Designing a minibinder against a DUF7041 domain-containing protein

The target is a DUF7041 domain-containing protein from the spider group Entelegynae, possibly just one domain of it. Its site is mostly helical and mixes hydrophobic side chains with serines and acidic residues.

Target sequence: MTQSVEDISFVSRVVVKIPPVWKTNIPPWLKQCETAFSLARITNDETKFSHLIANIDSETLEHVSDIILNLPVTDKYLTLKNRLTSEFQDTETQQIKKTTV

Starting binder, 80 residues: SINSVFRKLLRVIRRLLAQGDYNAEVAEKTMKIATDYFEKNKDKLSEKQKQILEFLMRQIQQLAGLPESEFQEFVRLLNN

Folding the sequences together gives this model.
Amino acid sequence: MTQSVEDISFVSRVVVKIPPVWKTNIPPWLKQCETAFSLARITNDETKFSHLIANIDSETLEHVSDIILNLPVTDKYLTLKNRLTSEFQDTETQQIKKTTV
Amino acid sequence: SINSVFRKLLRVIRRLLAQGDYNAEVAEKTMKIATDYFEKNKDKLSEKQKQILEFLMRQIQQLAGLPESEFQEFVRLLNN
Repeated sequence: MTQSVEDISFVSRVVVKIPPVWKTNIPPWLKQCETAFSLARITNDETKFSHLIANIDSETLEHVSDIILNLPVTDKYLTLKNRLTSEFQDTETQQIKKTTV
Repeated sequence: SINSVFRKLLRVIRRLLAQGDYNAEVAEKTMKIATDYFEKNKDKLSEKQKQILEFLMRQIQQLAGLPESEFQEFVRLLNN
């Protein structure tokens, strides 16, 4: 189906602001963040990290505060992304291992 | 409350990052609100909360292009 170019432009051209974090549905929220980064051509690690921080809530900030306090030199975005995913799945996170924290 | 202060700071950061809603005056006002809250309530804040506050204040200073001296004045208050 070649019609999808016009339909895909809806996804590609939607002015998607990053919504406040969906604490019960982190993976799709992260996909929206990554789509917004792609549309805005944001590739810088620290810039992506700042966008995530700005859009999590104050309670979630406290839960990831150790990352903020011991900010890695590189891969700040990936570190926070992994922690948000882990925090959402706290029971499963115990099963999967905390390789970075 | 400290959570109310965090929400105000996060909202300013979101506006600064969104490219369409930038206002250095709002950023300065919000930093002053947070500083005033800190001065009145510092004995009630955990070390973690103080460090989060410092982090958010630095983000606003950098994104809004405010003088680093304004951030350093807040850091001095943190250390008192």

At the start, binder helix 1 lies along the target from Ser50 to Leu61, while helix 3 reaches target Phe49, Ser50 and the stretch from Leu61 to Leu69. Every structure and effect described here is computed, not measured. Mutations are always in the binder, and each variant is compared with the parent sequence, the best design up to that point.

What does I52Y+F55H+L56M+Q59Y do? Binder Ile52 rests on target Leu61, Glu62 and Ser65, and Phe55 on target Phe49 and Ile68. Leu56 grazes the site, and Gln59 hydrogen-bonds to target Ser50.

Prediction: Predicted affinity decreases sharply, and no reliable complex forms. More polar rings at 52 and 55 may suit this hydrophobic patch poorly.

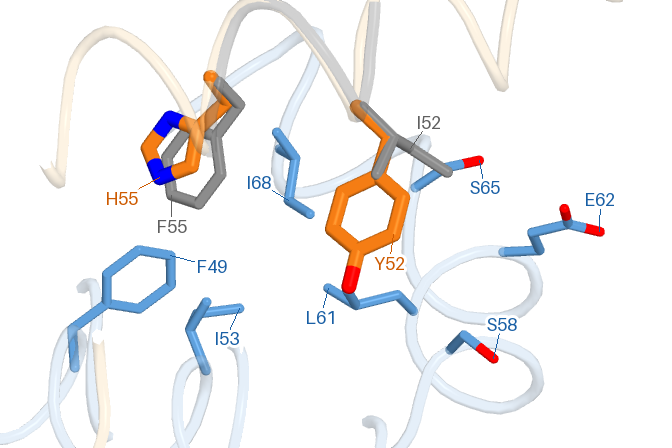
I52Y and F55H overlaid on the parent pose near target Phe49, Leu61 and Ile68, with old side chains gray, new ones orange and target residues blue. These views use one predicted model apiece and draw its polar contacts as dashes; the text goes by what most predictions agree on, which may be fewer bonds.

How about R15I+Y22E+Q51R+I52L? Binder Arg15 and Tyr22 make no lasting contact, Gln51 leans on target Leu69, and Ile52 meets target Leu61, Glu62 and Ser65.

Prediction: Predicted affinity increases, and this becomes the parent sequence. Arg51 stays on target Leu69, which Leu52 now also reaches while keeping its other partners. Leucine branches farther from the backbone than isoleucine and may fit better, though its effect is not isolated.

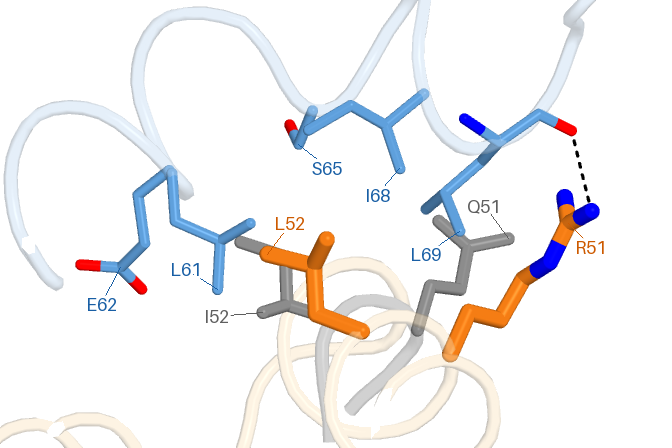
I52L and Q51R beside target Leu61, Ser65 and Leu69.

What follows from N3M+L10V+L17R+R51K? Binder Asn3 touches target Ser58; Leu10, target Ile53, Ala54 and Asp57; Leu17, target Ser50 and His51; and Arg51, target Leu69.

Prediction: There is a large decrease in predicted affinity. The binder cannot be placed with confidence, so no contacts point to a cause.

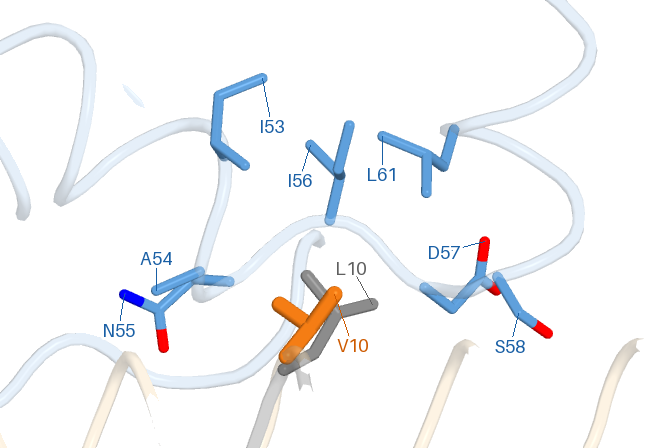
L10V overlaid on the parent pose near target Ile53, Ala54 and Asp57.

And L10N+R51Q+F55Y+L56Q? Binder Leu10 covers target Ile53, Ala54 and Asp57, and Phe55 covers target Phe49, Ile53 and Ile68. Arg51 and Leu56 meet target Leu69 and Leu61, respectively.

Prediction: Predicted affinity decreases, and the binder shifts. Asn10 hydrogen-bonds to the backbone of target Ile56, but Tyr55 keeps only target Ile68, Gln56 scarcely reaches target Leu61, and Leu52 leaves target Leu69. The lost hydrophobic packing probably outweighs the new bond.

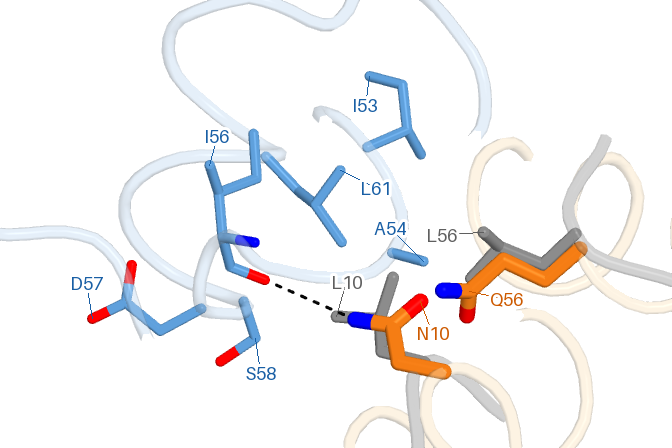
L10N and L56Q with target Ala54, Ile56 and Leu61.

Where does Q19E+R51I+L52G+F55L lead? Binder Gln19 has no regular partner, Arg51 touches target Leu69, Leu52 spans target Leu61 to Leu69, and Phe55 sits on target Phe49, Ile53 and Ile68.

Prediction: Predicted affinity decreases greatly, leaving no dependable pose. Glycine has no side chain and tends to destabilize helices, and leucine is smaller than phenylalanine, so helix 3 plausibly loses much of its packing surface.

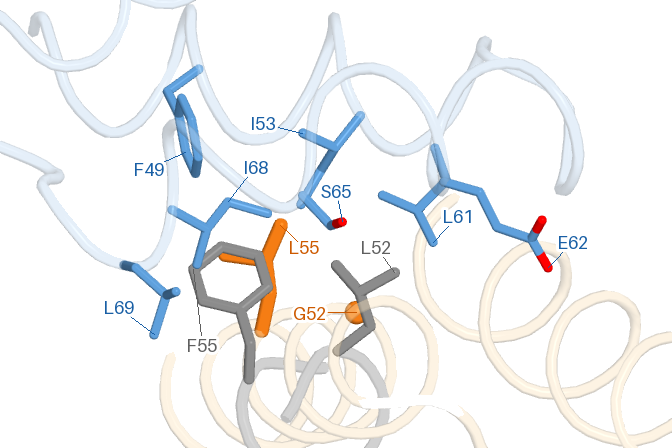
F55L and L52G near target Phe49, Leu61 and Ile68.

What of F6S+L17M+K48P? Binder Phe6 lies against target Ser58, Leu61 and Glu62, and Leu17 against target Ser50 and His51. Lys48 brushes target Ser65 and Leu69.

Prediction: A steep decrease in predicted affinity follows, with the binder's placement uncertain. Removing the ring or putting proline into helix 3 could each contribute.

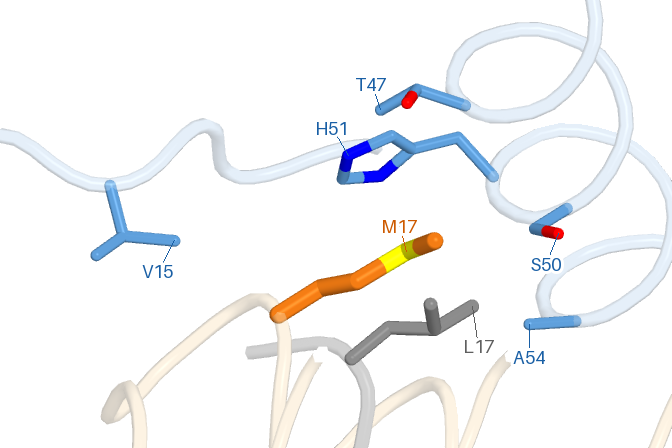
L17M beside target Ser50, His51 and Ala54.

How does I13F+L17V+Q19S+L56F fare? Binder Ile13 touches target Ala54, Leu17 target Ser50 and His51, and Leu56 target Leu61. Gln19 is off the interface.

Prediction: Predicted affinity decreases. Both new rings reach target Ile53, and Lys48 bonds to target Ser65. However, Leu10 loses target Ile53, Phe6 loses target Ser58, and Gln49 its bond to target Glu62. The added bulk seems to displace existing contacts.

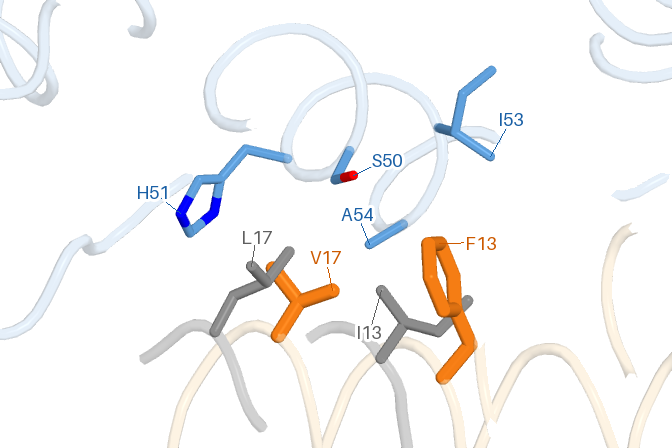
L17V and I13F with target His51, Ile53 and Ala54.

What happens with F55E+L56M? Binder Phe55 nestles among target Phe49, Ile53 and Ile68, with Leu56 on target Leu61.

Prediction: Predicted affinity decreases heavily, and no convincing complex emerges. Burying a carboxylate among hydrophobic residues is costly, making Glu55 the likelier cause, although Met56 is not tested alone.

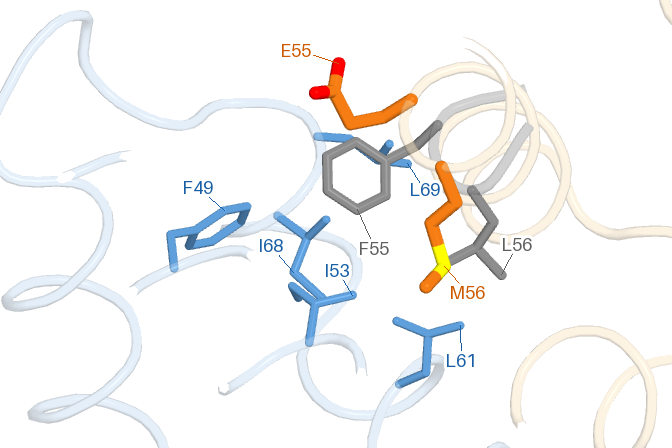
F55E and L56M overlaid on the parent pose near target Phe49, Ile53 and Leu61.

Which way does Q19Y+K48Y+Q49N+R51V go? Binder Gln19 has no stable contact, Lys48 skims target Ser65 and Leu69, Gln49 hydrogen-bonds to target Glu62, and Arg51 rests on target Leu69.

Prediction: The decrease in predicted affinity is large, and the pose is unresolved. The shorter side chains at 49 and 51 might fall short of their partners, but there are no contacts to confirm it.

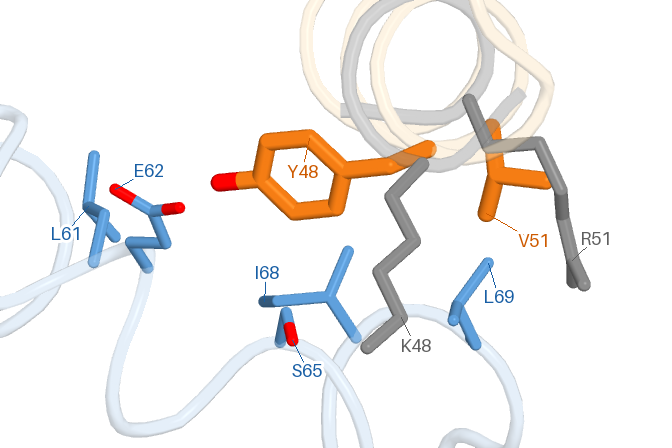
K48Y and R51V near target Glu62, Ser65 and Leu69.

What about L52M+Q59N? Binder Leu52 contacts target Leu61, Glu62, Ser65 and Leu69, while Gln59 only grazes target Ser50.

Prediction: Predicted affinity decreases sharply, with no trustworthy pose. Both changes are conservative, but Leu52 has the larger interface role, suggesting that shape matters there as well as hydrophobicity.

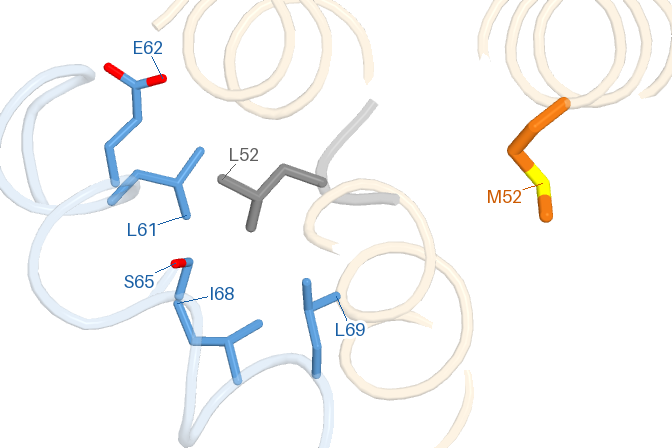
L52M overlaid on the parent pose near target Leu61, Ser65 and Leu69.

What comes of L10R+T35I+F71Y? Binder Leu10 sits on target Ile53, Ala54 and Asp57, whereas Thr35 and Phe71 make no lasting contact.

Prediction: Predicted affinity increases, and all three mutations carry forward. Arg10 keeps target Ala54 and Asp57 and hydrogen-bonds to target Ser58 and the Ile56 backbone, though binder Phe6 and Arg14 lose some packing. A long, positive side chain may suit this polar, acidic loop, but the other mutations could share the credit.

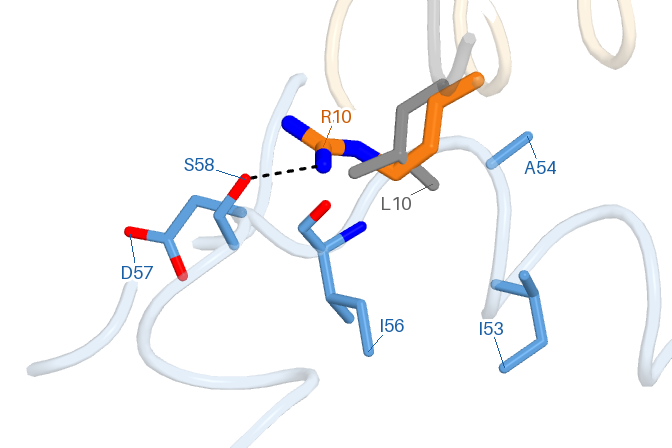
L10R with target Ile56, Asp57 and Ser58.

What would you expect from E28A+E70A? Neither binder Glu28, in helix 2, nor Glu70, in helix 4, consistently touches the target.

Prediction: Predicted affinity increases greatly, giving a new parent sequence. The alanines have no regular partners either, but the binder shifts and helix 2 engages: Val26 meets target Ser50 and His51, and Lys29 meets target Ala54. Arg10 gives up its new hydrogen bonds. Removing negative charge may ease the approach to an acidic site, or alanine may stabilize the helices; either effect would be indirect.

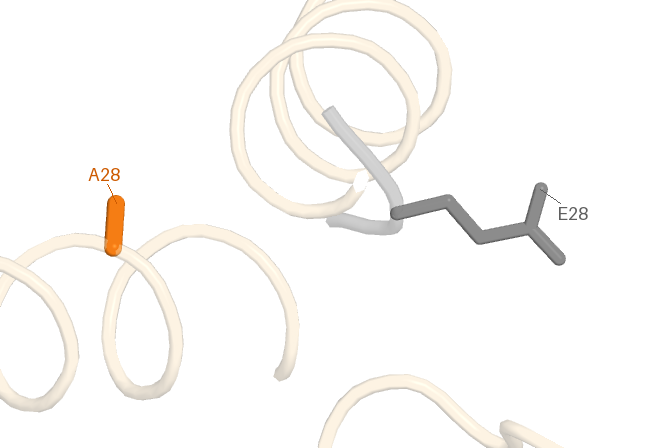
E28A, with the earlier binder overlaid on the new pose.

How does E22R+L52S+Q59Y compare? Binder Glu22 brushes target Val14, Gln59 brushes target Phe49 and Ser50, and Leu52 now touches target Leu61, Glu62, Ser65, Ile68 and Leu69.

Prediction: Predicted affinity decreases steeply. Tyr59 hydrogen-bonds to target Ser50, but Ser52 retains only target Leu61, and the pose moves, trading helix 2 contacts for helix 1 contacts. Serine is probably too small and polar to replace leucine here.

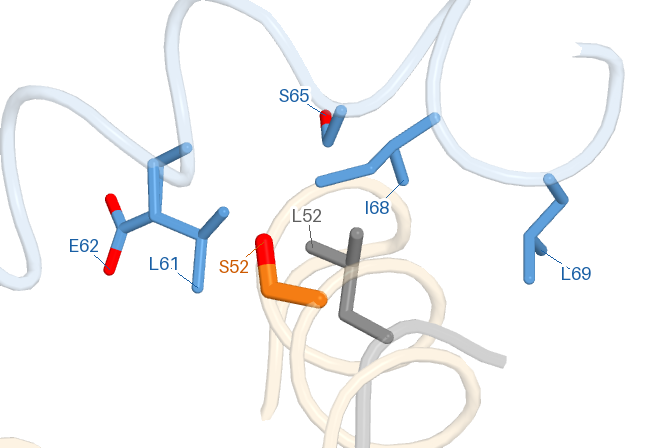
L52S near target Leu61, Ile68 and Leu69.

And E25R+K48L+R51F+L56W? Binder Glu25 grazes target Val15, and Lys48 target Ser65 and Leu69. Arg51 lies on target Leu69, and Leu56 on target Leu61.

Prediction: This variant brings a large decrease in predicted affinity and no settled pose. Tryptophan may be too bulky at 56, in keeping with the earlier phenylalanine variant, though neither is isolated.

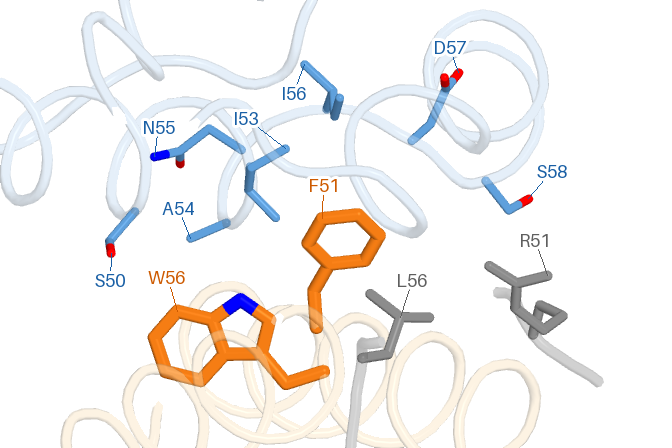
L56W and R51F, shown with target Ile53, Ala54 and Ile56.

What does T30I+Y37W+Q49T+Y71F do? Binder Thr30 lightly touches target Ile53 and Ala54. Tyr37 lies against target Ser58 and Glu62, hydrogen-bonding to the latter, which Gln49 also grazes. Tyr71 is off the interface.

Prediction: Predicted affinity decreases. Ile30 packs more closely, but Trp37 lacks the hydrogen bond, Thr49 loses touch, and Val26 leaves target His51. The tyrosine hydroxyl at 37 may be worth more than the added packing.

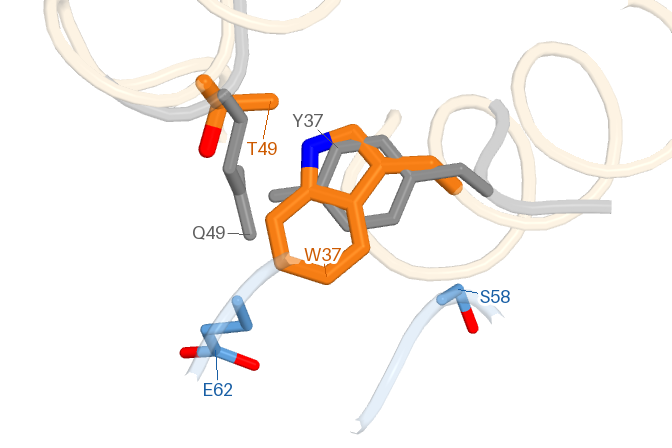
Y37W and Q49T with target Ser58 and Glu62.

Where does T30Y+R51V+L63N take us? Binder Thr30 skims target Ile53 and Ala54, Arg51 meets target Leu69, and Leu63 meets target Ser50.

Prediction: Predicted affinity decreases by a wide margin, and the binder docks differently. Val51 keeps target Leu69, Asn63 hydrogen-bonds to target Ser50, and Tyr30 has no stable partner. Perhaps a large ring at 30 cannot fit the parent arrangement.

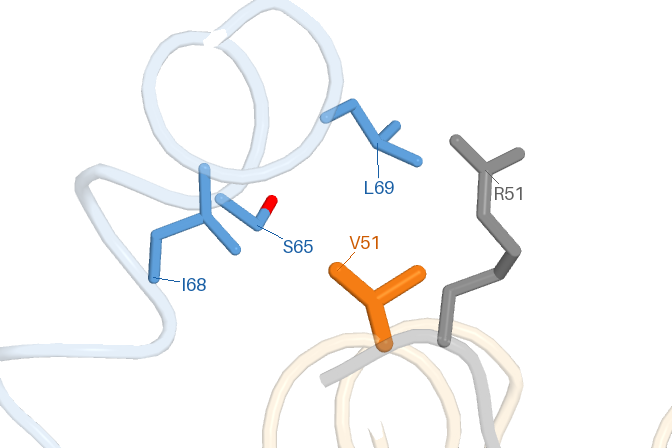
R51V beside target Ser65, Ile68 and Leu69.

What of S4A+I13K+M31L+E39D? None of binder Ser4, Ile13, Met31 and Glu39 stays in contact with the target in the current pose.

Prediction: Predicted affinity increases, and this variant becomes the parent sequence. The new residues also lie off the interface, yet Lys48 now forms a salt bridge with target Glu62, hydrogen-bonds to target Ser65 and rests on target Leu69. Val26 loses target Ser50, and Leu52 target Glu62. The helices may settle differently, but the contacts do not reveal which mutation is responsible.

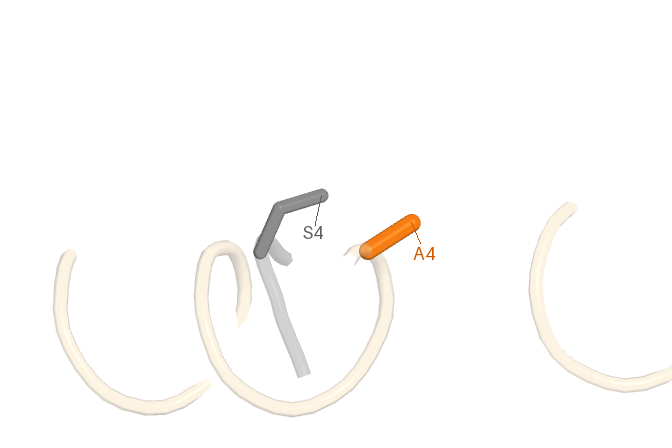
S4A, with the earlier binder overlaid on the new pose.

How about E22T+V26M+K40S? Binder Glu22 brushes target Val15, Val16 and His51, Val26 touches target His51, and Lys40 hydrogen-bonds to target Ser58.

Prediction: The result is a decrease in predicted affinity. Met26 adds target Ser50, but Thr22 and Ser40 disengage, Asp36 also loses its bond to target Ser58, and Gln59 and Leu63 lose packing. Dismantling the bonds around that serine is a plausible cause.

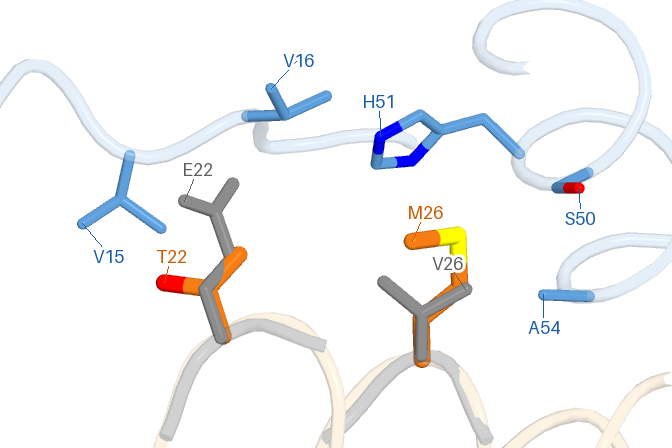
V26M and E22T near target Val15, Ser50 and His51.

What happens with L52F+F55M? Binder Leu52 covers target Leu61, Ser65, Ile68 and Leu69, and Phe55 covers target Phe49, Ile53 and Ile68.

Prediction: Predicted affinity decreases greatly. Phe52 loses target Ser65, Met55 holds only target Phe49, and binder Asp36 and Tyr37 let go of target Ser58. Both replacements are hydrophobic, so the problem is probably shape.

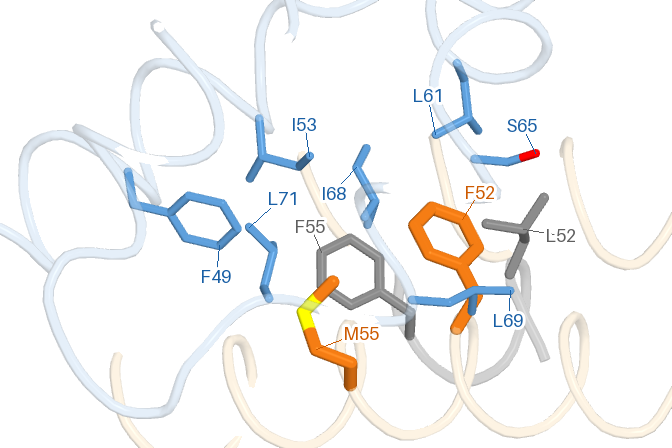
L52F and F55M with target Phe49, Ile53, Leu61 and Ile68.

The best design overall is therefore the S4A+I13K+M31L+E39D variant, which also carries R15I+Y22E+Q51R+I52L, L10R+T35I+F71Y and E28A+E70A. Its predicted affinity is far above that of the start, and its interface is modelled with confidence.

Final binder: SINAVFRKLRRVKRILLAQGDENAEVAAKTLKIAIDYFDKNKDKLSEKQKRLLEFLMRQIQQLAGLPESAYQEFVRLLNN

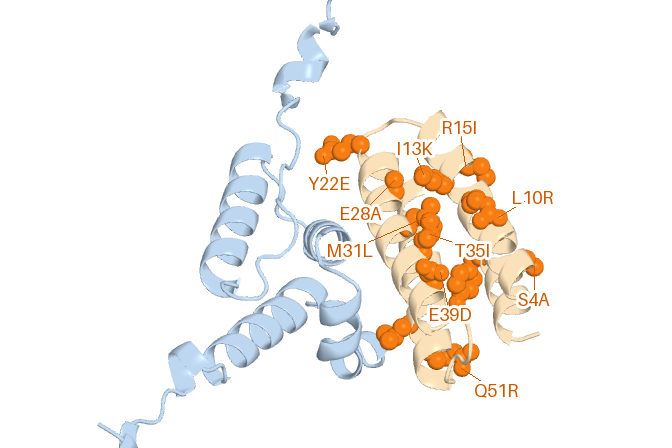
The final complex, with the target pale blue, the binder pale orange and side chains that differ from the start as orange spheres.

So what does this target want? The predictions favor a closely fitted hydrophobic center on binder helix 3: leucine at 52 against target Leu61, Ser65, Ile68 and Leu69, phenylalanine at 55 against target Phe49, Ile53 and Ile68, and leucine at 56 against target Leu61. Binder Arg51, Gln59 and Leu63 extend that face.

Around this center they favor polar partners: binder Lys48 and Tyr37 for target Glu62, and binder Asp36 and Lys40 for target Ser58. Helix 2 takes over from helix 1, with Val26, Lys29 and Ile33 lying along the target from His51 to Ile56. Residues off the interface count too, notably the alanine pair replacing glutamates at 28 and 70.

The predictions disfavor variants that shrink or enlarge Leu52, replace Phe55, crowd position 56, or remove the hydrogen bonds to target Ser58 and Glu62. Because the mutations come in groups, each single-position preference remains an inference.